The target was a bacterial hotdog fold thioesterase.

Target sequence: MIDPQIEAQLRADAYARALGANIEAIEPGYSRVSLVVTPDMLNFHGITHGGVVFSLADIAFAAAGNSHGQTAVALNVNISFTNATGAGAHLVAEAREVNLGRATGLYEIVVTEREGGQLIAQCLATVYRKREYFGRGV

Starting nanobody, numbered sequentially along the chain: EVQLVESGGGVVQPGGSLRLSCAASGFTIKYADMAWYRQAAGIERELIASIKIFDNISYVDSVKGRFTISRDNSENTMYLQMNSLRAEDTGLYYCARFLDADKTDIYWGQGTLVTVSS

Here is the predicted structure of the unmutated complex.
Amino acid sequence: MIDPQIEAQLRADAYARALGANIEAIEPGYSRVSLVVTPDMLNFHGITHGGVVFSLADIAFAAAGNSHGQTAVALNVNISFTNATGAGAHLVAEAREVNLGRATGLYEIVVTEREGGQLIAQCLATVYRKREYFGRGV
Amino acid sequence: EVQLVESGGGVVQPGGSLRLSCAASGFTIKYADMAWYRQAAGIERELIASIKIFDNISYVDSVKGRFTISRDNSENTMYLQMNSLRAEDTGLYYCARFLDADKTDIYWGQGTLVTVSS
């Protein structure tokens, strides 16, 4: 269980709100975020825009990477897109902490389609951990 | 159509072993959150073991060290290896799939009966 003030700040993600993403769970080094794909999220081929899939993964990554209350910013993200989806798809991004160091953290993020369980994208990502904390008094 | 079909139940003596199978269809189990529940007569279903994404496995204390949950992604099947069985392990064993973090959207199998008796 994470500090409630940290959780409240992580859930106040304005971009997640604008995208219509639902932050379902945040735990130390873990997050789950979901999204239902709308027609406005399709590319010129009529499939879910890669930017939407990446955005969902990034929101999950940020929540997991900042779950300890130490400010962490993205350093590197590698994403591989494995299957296409379309409007109405229920996407779920889940992030887990693979390794946590003093200055860096390594995370794996998996995006799946909820109903069929297909892998939509997979990421390996690194945060840089600043020497500052948020959501709590110092 | 999502289906979960349990098998492998039966009658066994105390100290014996059984392996339960849950064959899944209509979805891919590799990334799914899945669990085994059991129900003794007159009691509510009890979560006993779970396997989530990233192979995050949990057991209740009463089965830890005796039961092993696993999955074979190539066969789309989840297993429960039950060793050192006791009389209190008798019950109907259910395979479950959770669709959400709140565990409010659950698909259930029909169950397989395990009887531990001397």

Every structure and binding outcome described here was predicted by computation, and none was measured.

## Mutant 1: A101V

The binder's A101, in CDR3, only grazed target residues E24 and R32. Changing it to valine was predicted to be strongly deleterious. The mutant could not be placed reliably on the target, a result that alanine's faint contacts did not explain.

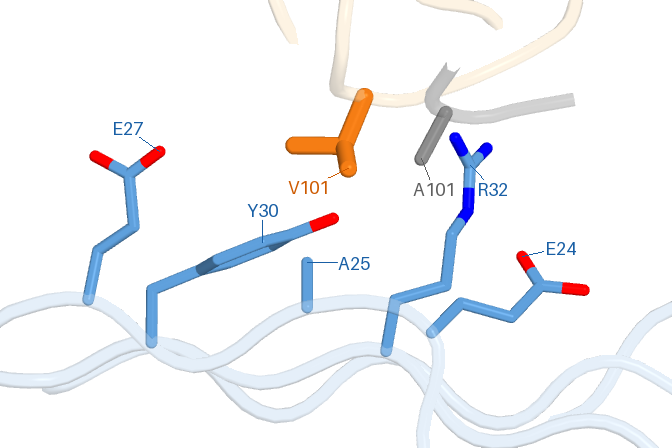
A101V near target E24, A25 and R32, with the old side chain gray, the new one orange and target residues blue. Each close-up shows one of several predicted models, with close polar atoms joined by dashes; some don't hold up in repeat predictions, and the text doesn't count them.

## Mutant 2: I53T+A101V

The same valine was paired with an edit to I53 in CDR2, which lay against target E94 and V110. Predicted affinity fell far below that of the starting design, and no dependable binding mode emerged. Since A101V alone had done likewise, the effect of threonine could not be separated.

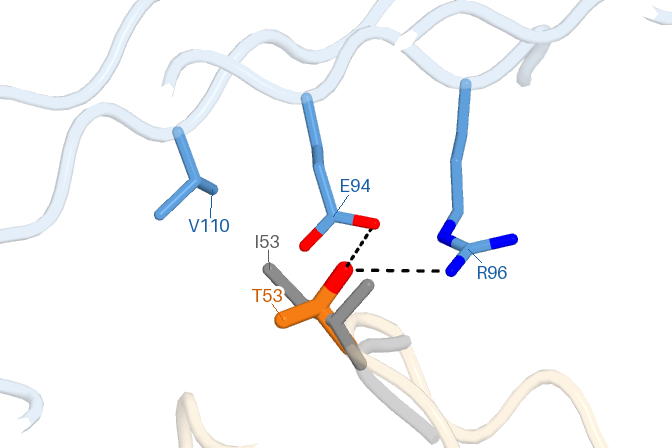
I53T beside target E94, R96 and V110.

## Mutant 3: I53H+F54D

I53 was replaced along with its neighbor F54, whose ring covered target strand residues E94, A95, R96, E108 and V110. The pair was expected to hurt severely. The binder's position became uncertain, perhaps because the edits removed hydrophobic packing and brought a carboxylate toward the target's glutamates.

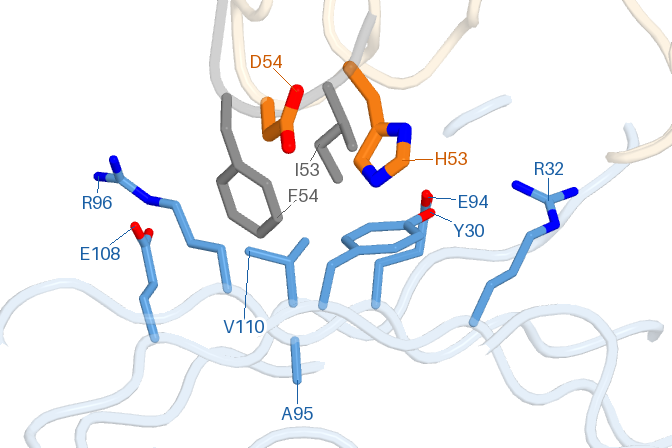
I53H+F54D overlaid on the earlier pose, with target E94, R96, E108 and V110.

## Mutant 4: R97Y

In CDR3, R97 hydrogen-bonded to the backbone of target loop residues R114 and E115. With tyrosine there, predicted affinity was much lower. No well-defined complex resulted; a single hydroxyl was probably a poor substitute for arginine's spread of hydrogen-bond donors.

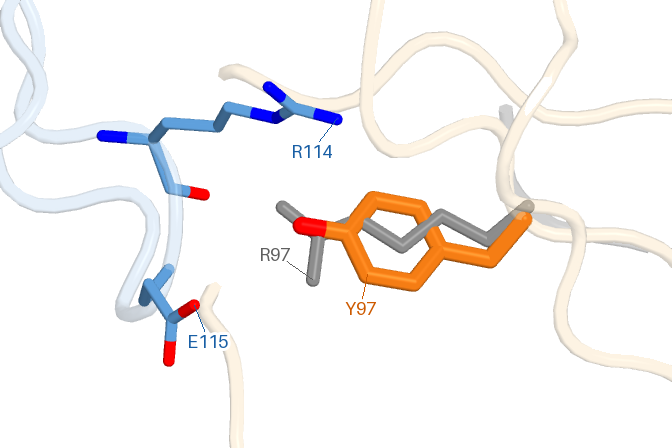
R97Y overlaid on the earlier pose, with target R114 and E115.

## Mutant 5: Y31K+R97A

Y31 in CDR1 rested on target V110, T112 and L119, and was edited together with the loop-binding R97. Predicted affinity fell steeply, and the geometry of binding was left unresolved. Losing the aromatic ring, the arginine's hydrogen bonds or both could have been responsible.

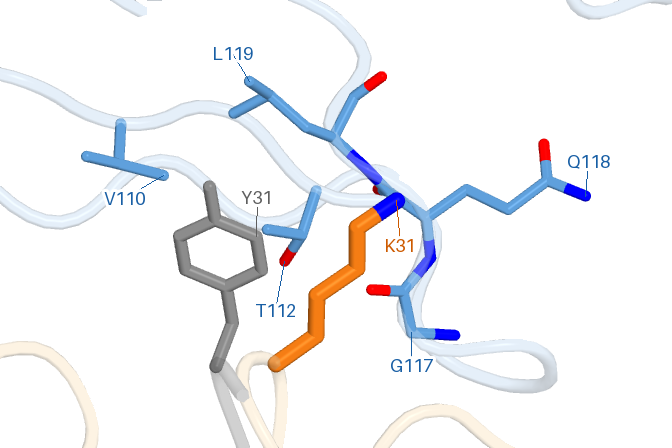
Y31K overlaid on the earlier pose, with target V110, T112 and L119.

## Mutant 6: Y31W

Here the binder's tyrosine over target V110, T112 and L119 became a larger aromatic residue. This was predicted to be highly deleterious. No trustworthy pose showed why, though the patch may have accommodated tyrosine's size and shape better than an indole.

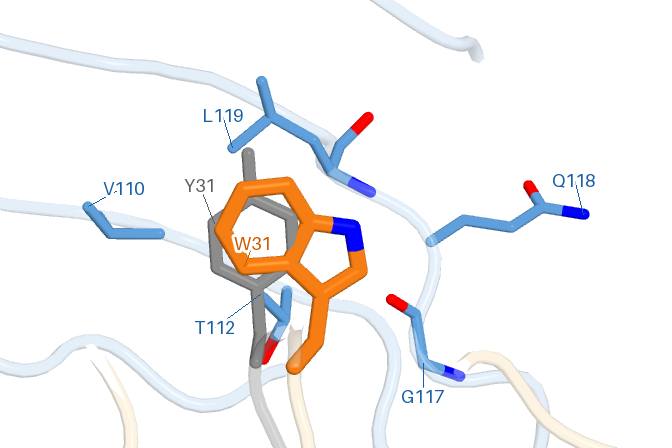
Y31W overlaid on the earlier pose, with target V110, T112 and L119.

## Mutant 7: F27L

The binder's F27, in CDR1, leaned on target loop residue G116. Leucine was predicted to be beneficial, and F27L entered the working design. L27 kept that contact, while binder F54 gained packing against target Y30, and binder Y107 against target E115. The smaller side chain may have let the binder settle differently across the site.

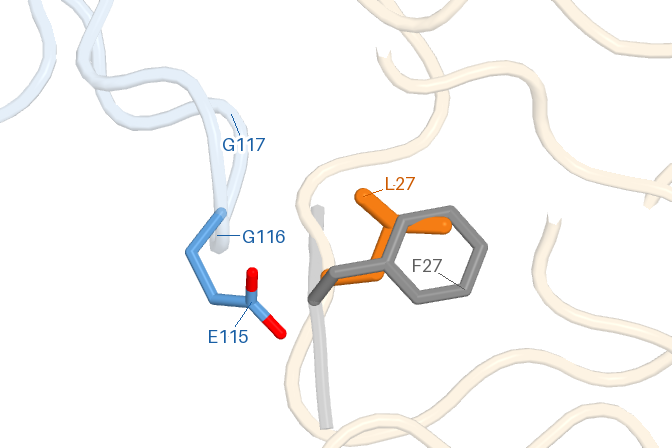
F27L beside target E115, G116 and G117.

## Mutant 8: N56R

N56 in CDR2 had no persistent contact with the target. Predicted affinity rose when it became arginine, and the edit was carried forward with F27L. R56 formed a salt bridge with target E27 and lay against target Y30, while binder F54 regained packing on target A95. Arginine's length and charge probably extended the interface to a carboxylate beyond asparagine's reach.

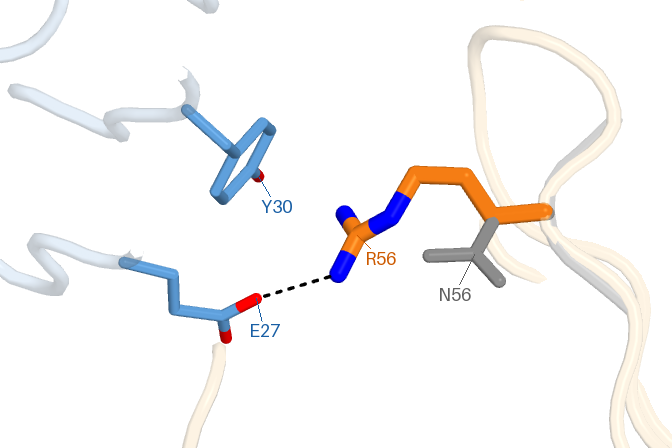
N56R with target E27 and Y30.

## Mutant 9: G26D+Y31P

These CDR1 edits replaced G26, which brushed target G116, and Y31, which covered target V110, T112 and L119. Predicted affinity was far lower than for the working design, and the mutant found no convincing placement. Proline removed the aromatic ring and may have distorted the loop, although the aspartate could also have contributed.

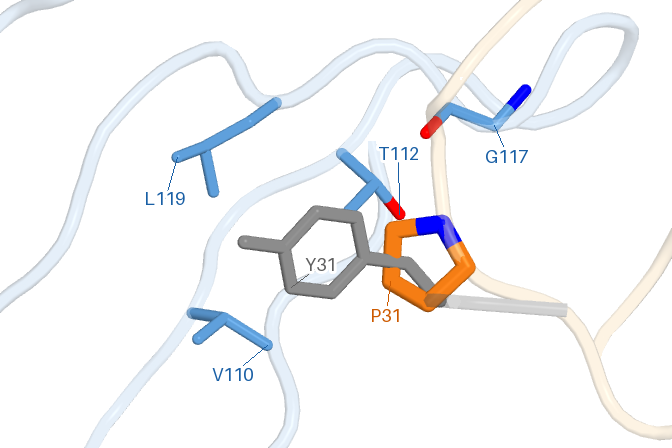
Y31P overlaid on the earlier pose, with target V110, T112 and L119.

## Mutant 10: L99Q

L99 in CDR3 made backbone hydrogen bonds to target R32 and R114 and packed against target R114 and E115. Glutamine was expected to hurt. Q99 retained only the backbone bond to R114, and the salt bridge from binder D105 to that arginine disappeared. Leucine's nonpolar bulk had probably helped hold the target arginine in place.

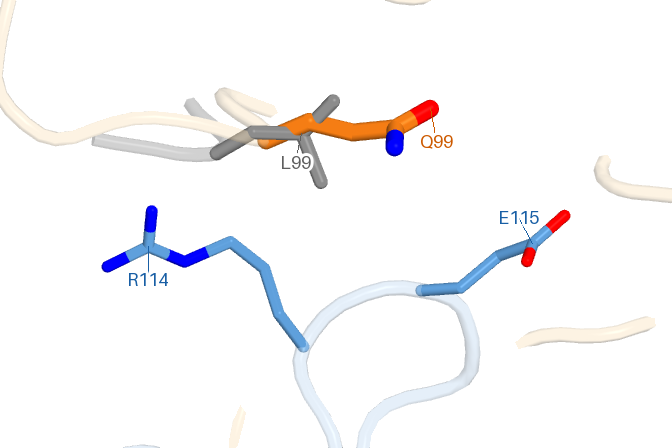
L99Q beside target R114 and E115.

## Mutant 11: I53K

The binder's I53, in contact with target E94 and V110, was exchanged for lysine. Predicted affinity fell. K53 kept those contacts, reached target T112 and formed a salt bridge with E94, but it also approached the positive target R32, and binder Y31 lost its packing on V110. Repulsion and disturbed packing apparently outweighed the new ion pair.

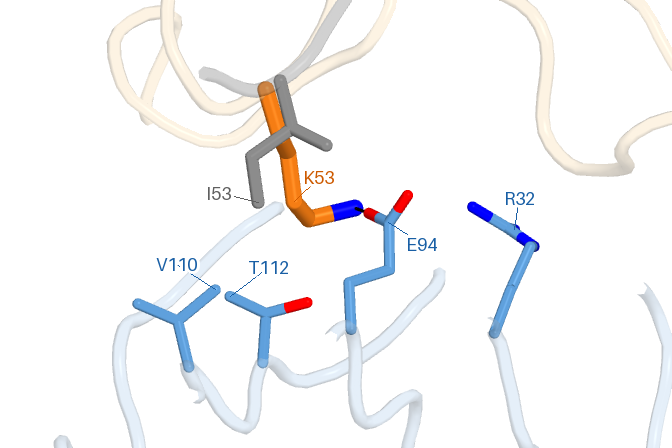
I53K among target R32, E94, V110 and T112.

## Mutant 12: F54Y

This edit added a hydroxyl to the binder ring that contacted target Y30, E94, A95, R96, E108 and V110. It was predicted to be strongly deleterious. Y54 hydrogen-bonded to the backbone of E94 and E108 but no longer packed against A95 or V110, and binder R97 lost its bond to target E115. Accommodating the hydroxyl probably displaced the ring from its nonpolar seat.

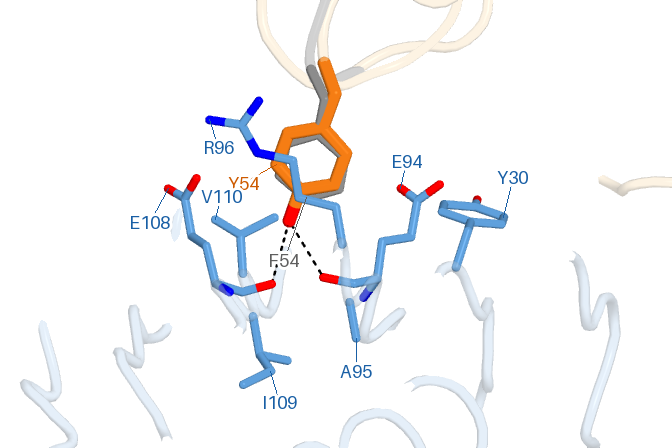
F54Y among target Y30, E94, A95, R96, E108 and V110.

## Mutant 13: L99G

Glycine removed the binder side chain that lay on target R114 and E115. Predicted affinity fell sharply. G99 held no lasting contact, even through its backbone, and binder D100 came near the like-charged target E24. Lost packing and added flexibility likely allowed CDR3 to shift.

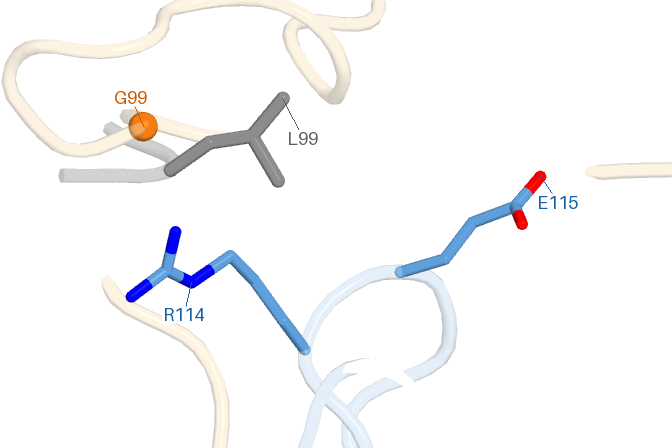
L99G beside target R114 and E115.

## Mutant 14: G26K+F54Y

Tyrosine again replaced the binder's F54 on the target strands, now with lysine in place of G26, at the edge of target G116. Predicted affinity was lower than for the working design. K26 scarcely met G116, while Y54 repeated its backbone bonds and lacked packing on target Y30, A95 and V110. Binder R97 again lost its bond to target E115. The penalty was smaller than for F54Y alone, for reasons the lysine's contacts did not reveal.

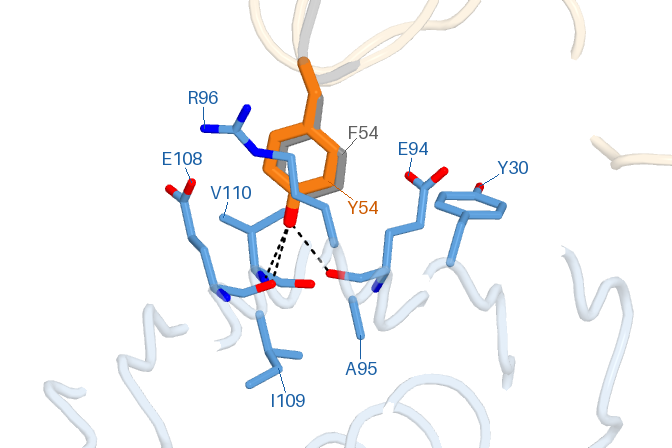
F54Y with target Y30, E94, A95, R96, E108 and V110.

## Mutant 15: R97Y

The arginine that bound the backbone of target R114 and E115 was replaced again, this time in a binder carrying F27L+N56R. The edit was expected to hurt greatly. Y97 bonded to R114 but not to E115, suggesting that arginine's value lay in spanning these adjacent loop residues.

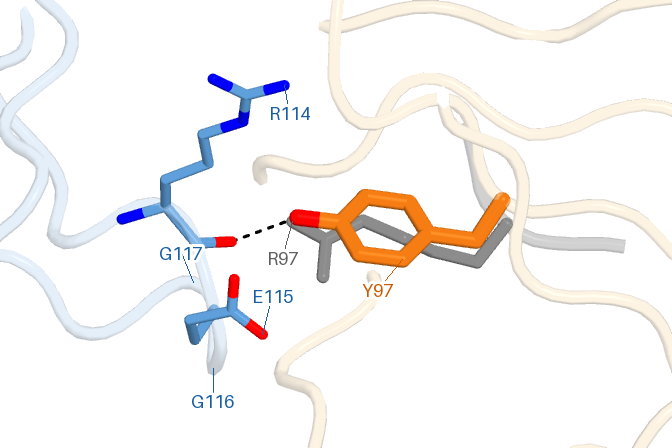
R97Y beside target R114, E115, G116 and G117.

## Mutant 16: A101R

The binder's A101, in marginal contact with target E24 and R32, became arginine. The change was predicted to be roughly neutral and was not kept. R101 packed against R32 and formed a salt bridge with target E27. That glutamate already had a partner in binder R56, and any gain may have been offset by the cost of ordering a long side chain.

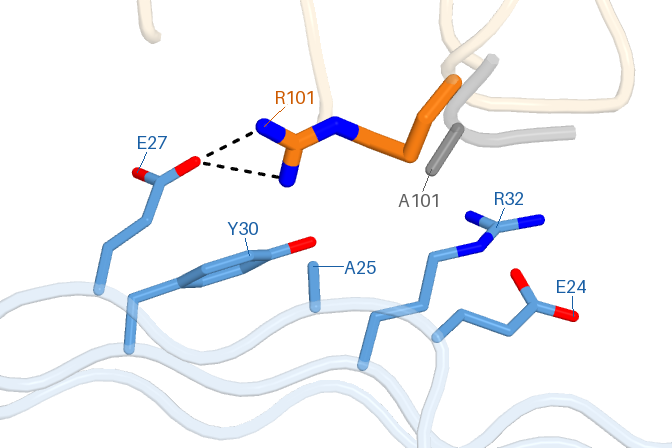
A101R near target E24, E27 and R32.

## Mutant 17: G26Y+A101V

Both edited binder residues were peripheral, with G26 skimming target G116 and A101 skimming target E24 and R32. Together the edits were predicted to be beneficial, and both joined the working design. Y26 still had little contact with G116, and V101 added only a light touch on target A25, so their contacts did not explain the gain, and neither edit could be credited alone. The contrast with mutant 1 suggested that valine's effect depended on the rest of the binder.

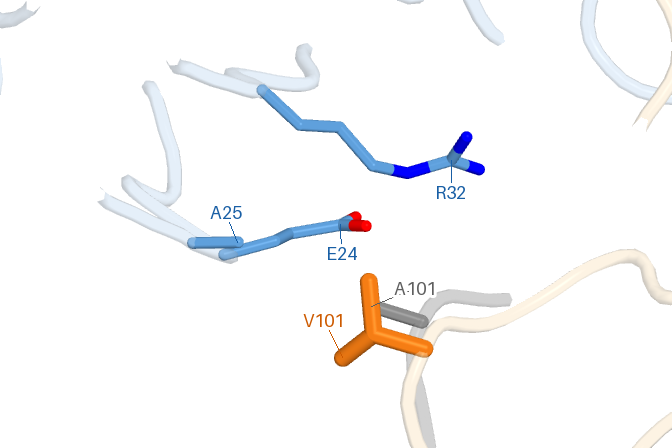
A101V near target E24, A25 and R32.

## The resulting design

The best design was G26Y+F27L+N56R+A101V. Its predicted affinity was far higher than that of the start, and its interface was modelled with confidence.

Final sequence: EVQLVESGGGVVQPGGSLRLSCAASYLTIKYADMAWYRQAAGIERELIASIKIFDRISYVDSVKGRFTISRDNSENTMYLQMNSLRAEDTGLYYCARFLDVDKTDIYWGQGTLVTVSS

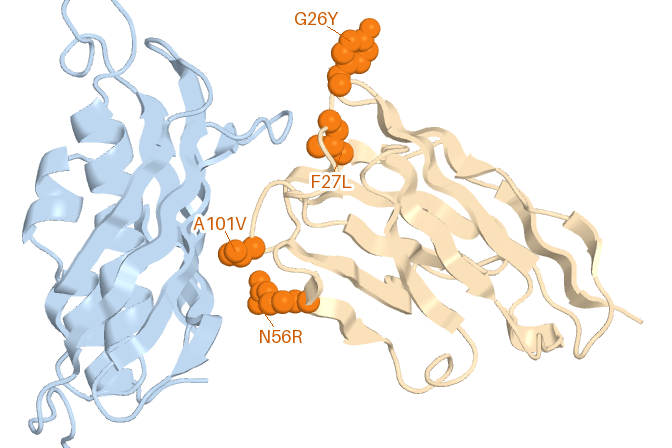
The whole final complex, with the target pale blue, the binder pale orange and side chains that differ from the start shown as orange spheres.

On the target's strands, the predictions favored closely fitted packing from the binder: tyrosine at 31 over target V110, T112 and nearby L119, isoleucine at 53 against target E94 and V110, and phenylalanine at 54 on the patch around target A95 and V110. Arginine at binder position 56 extended this surface to target E27 and Y30.

Along the target loop from R114 to G116, they favored a binder with leucine at 27, arginine at 97 to bond to the backbone, and leucine at 99 to pack against R114 and E115. Binder T28, D105 and Y107 also engaged this loop but were never varied. Tyrosine at 26 and valine at 101 were favored as a pair, in the presence of F27L+N56R.

The predictions argued against a larger ring at binder position 31, lysine at 53, a hydroxyl on the ring at 54, tyrosine at 97, and glutamine or glycine at 99. New hydrogen bonds and salt bridges were not expected to help when they came at the expense of existing packing.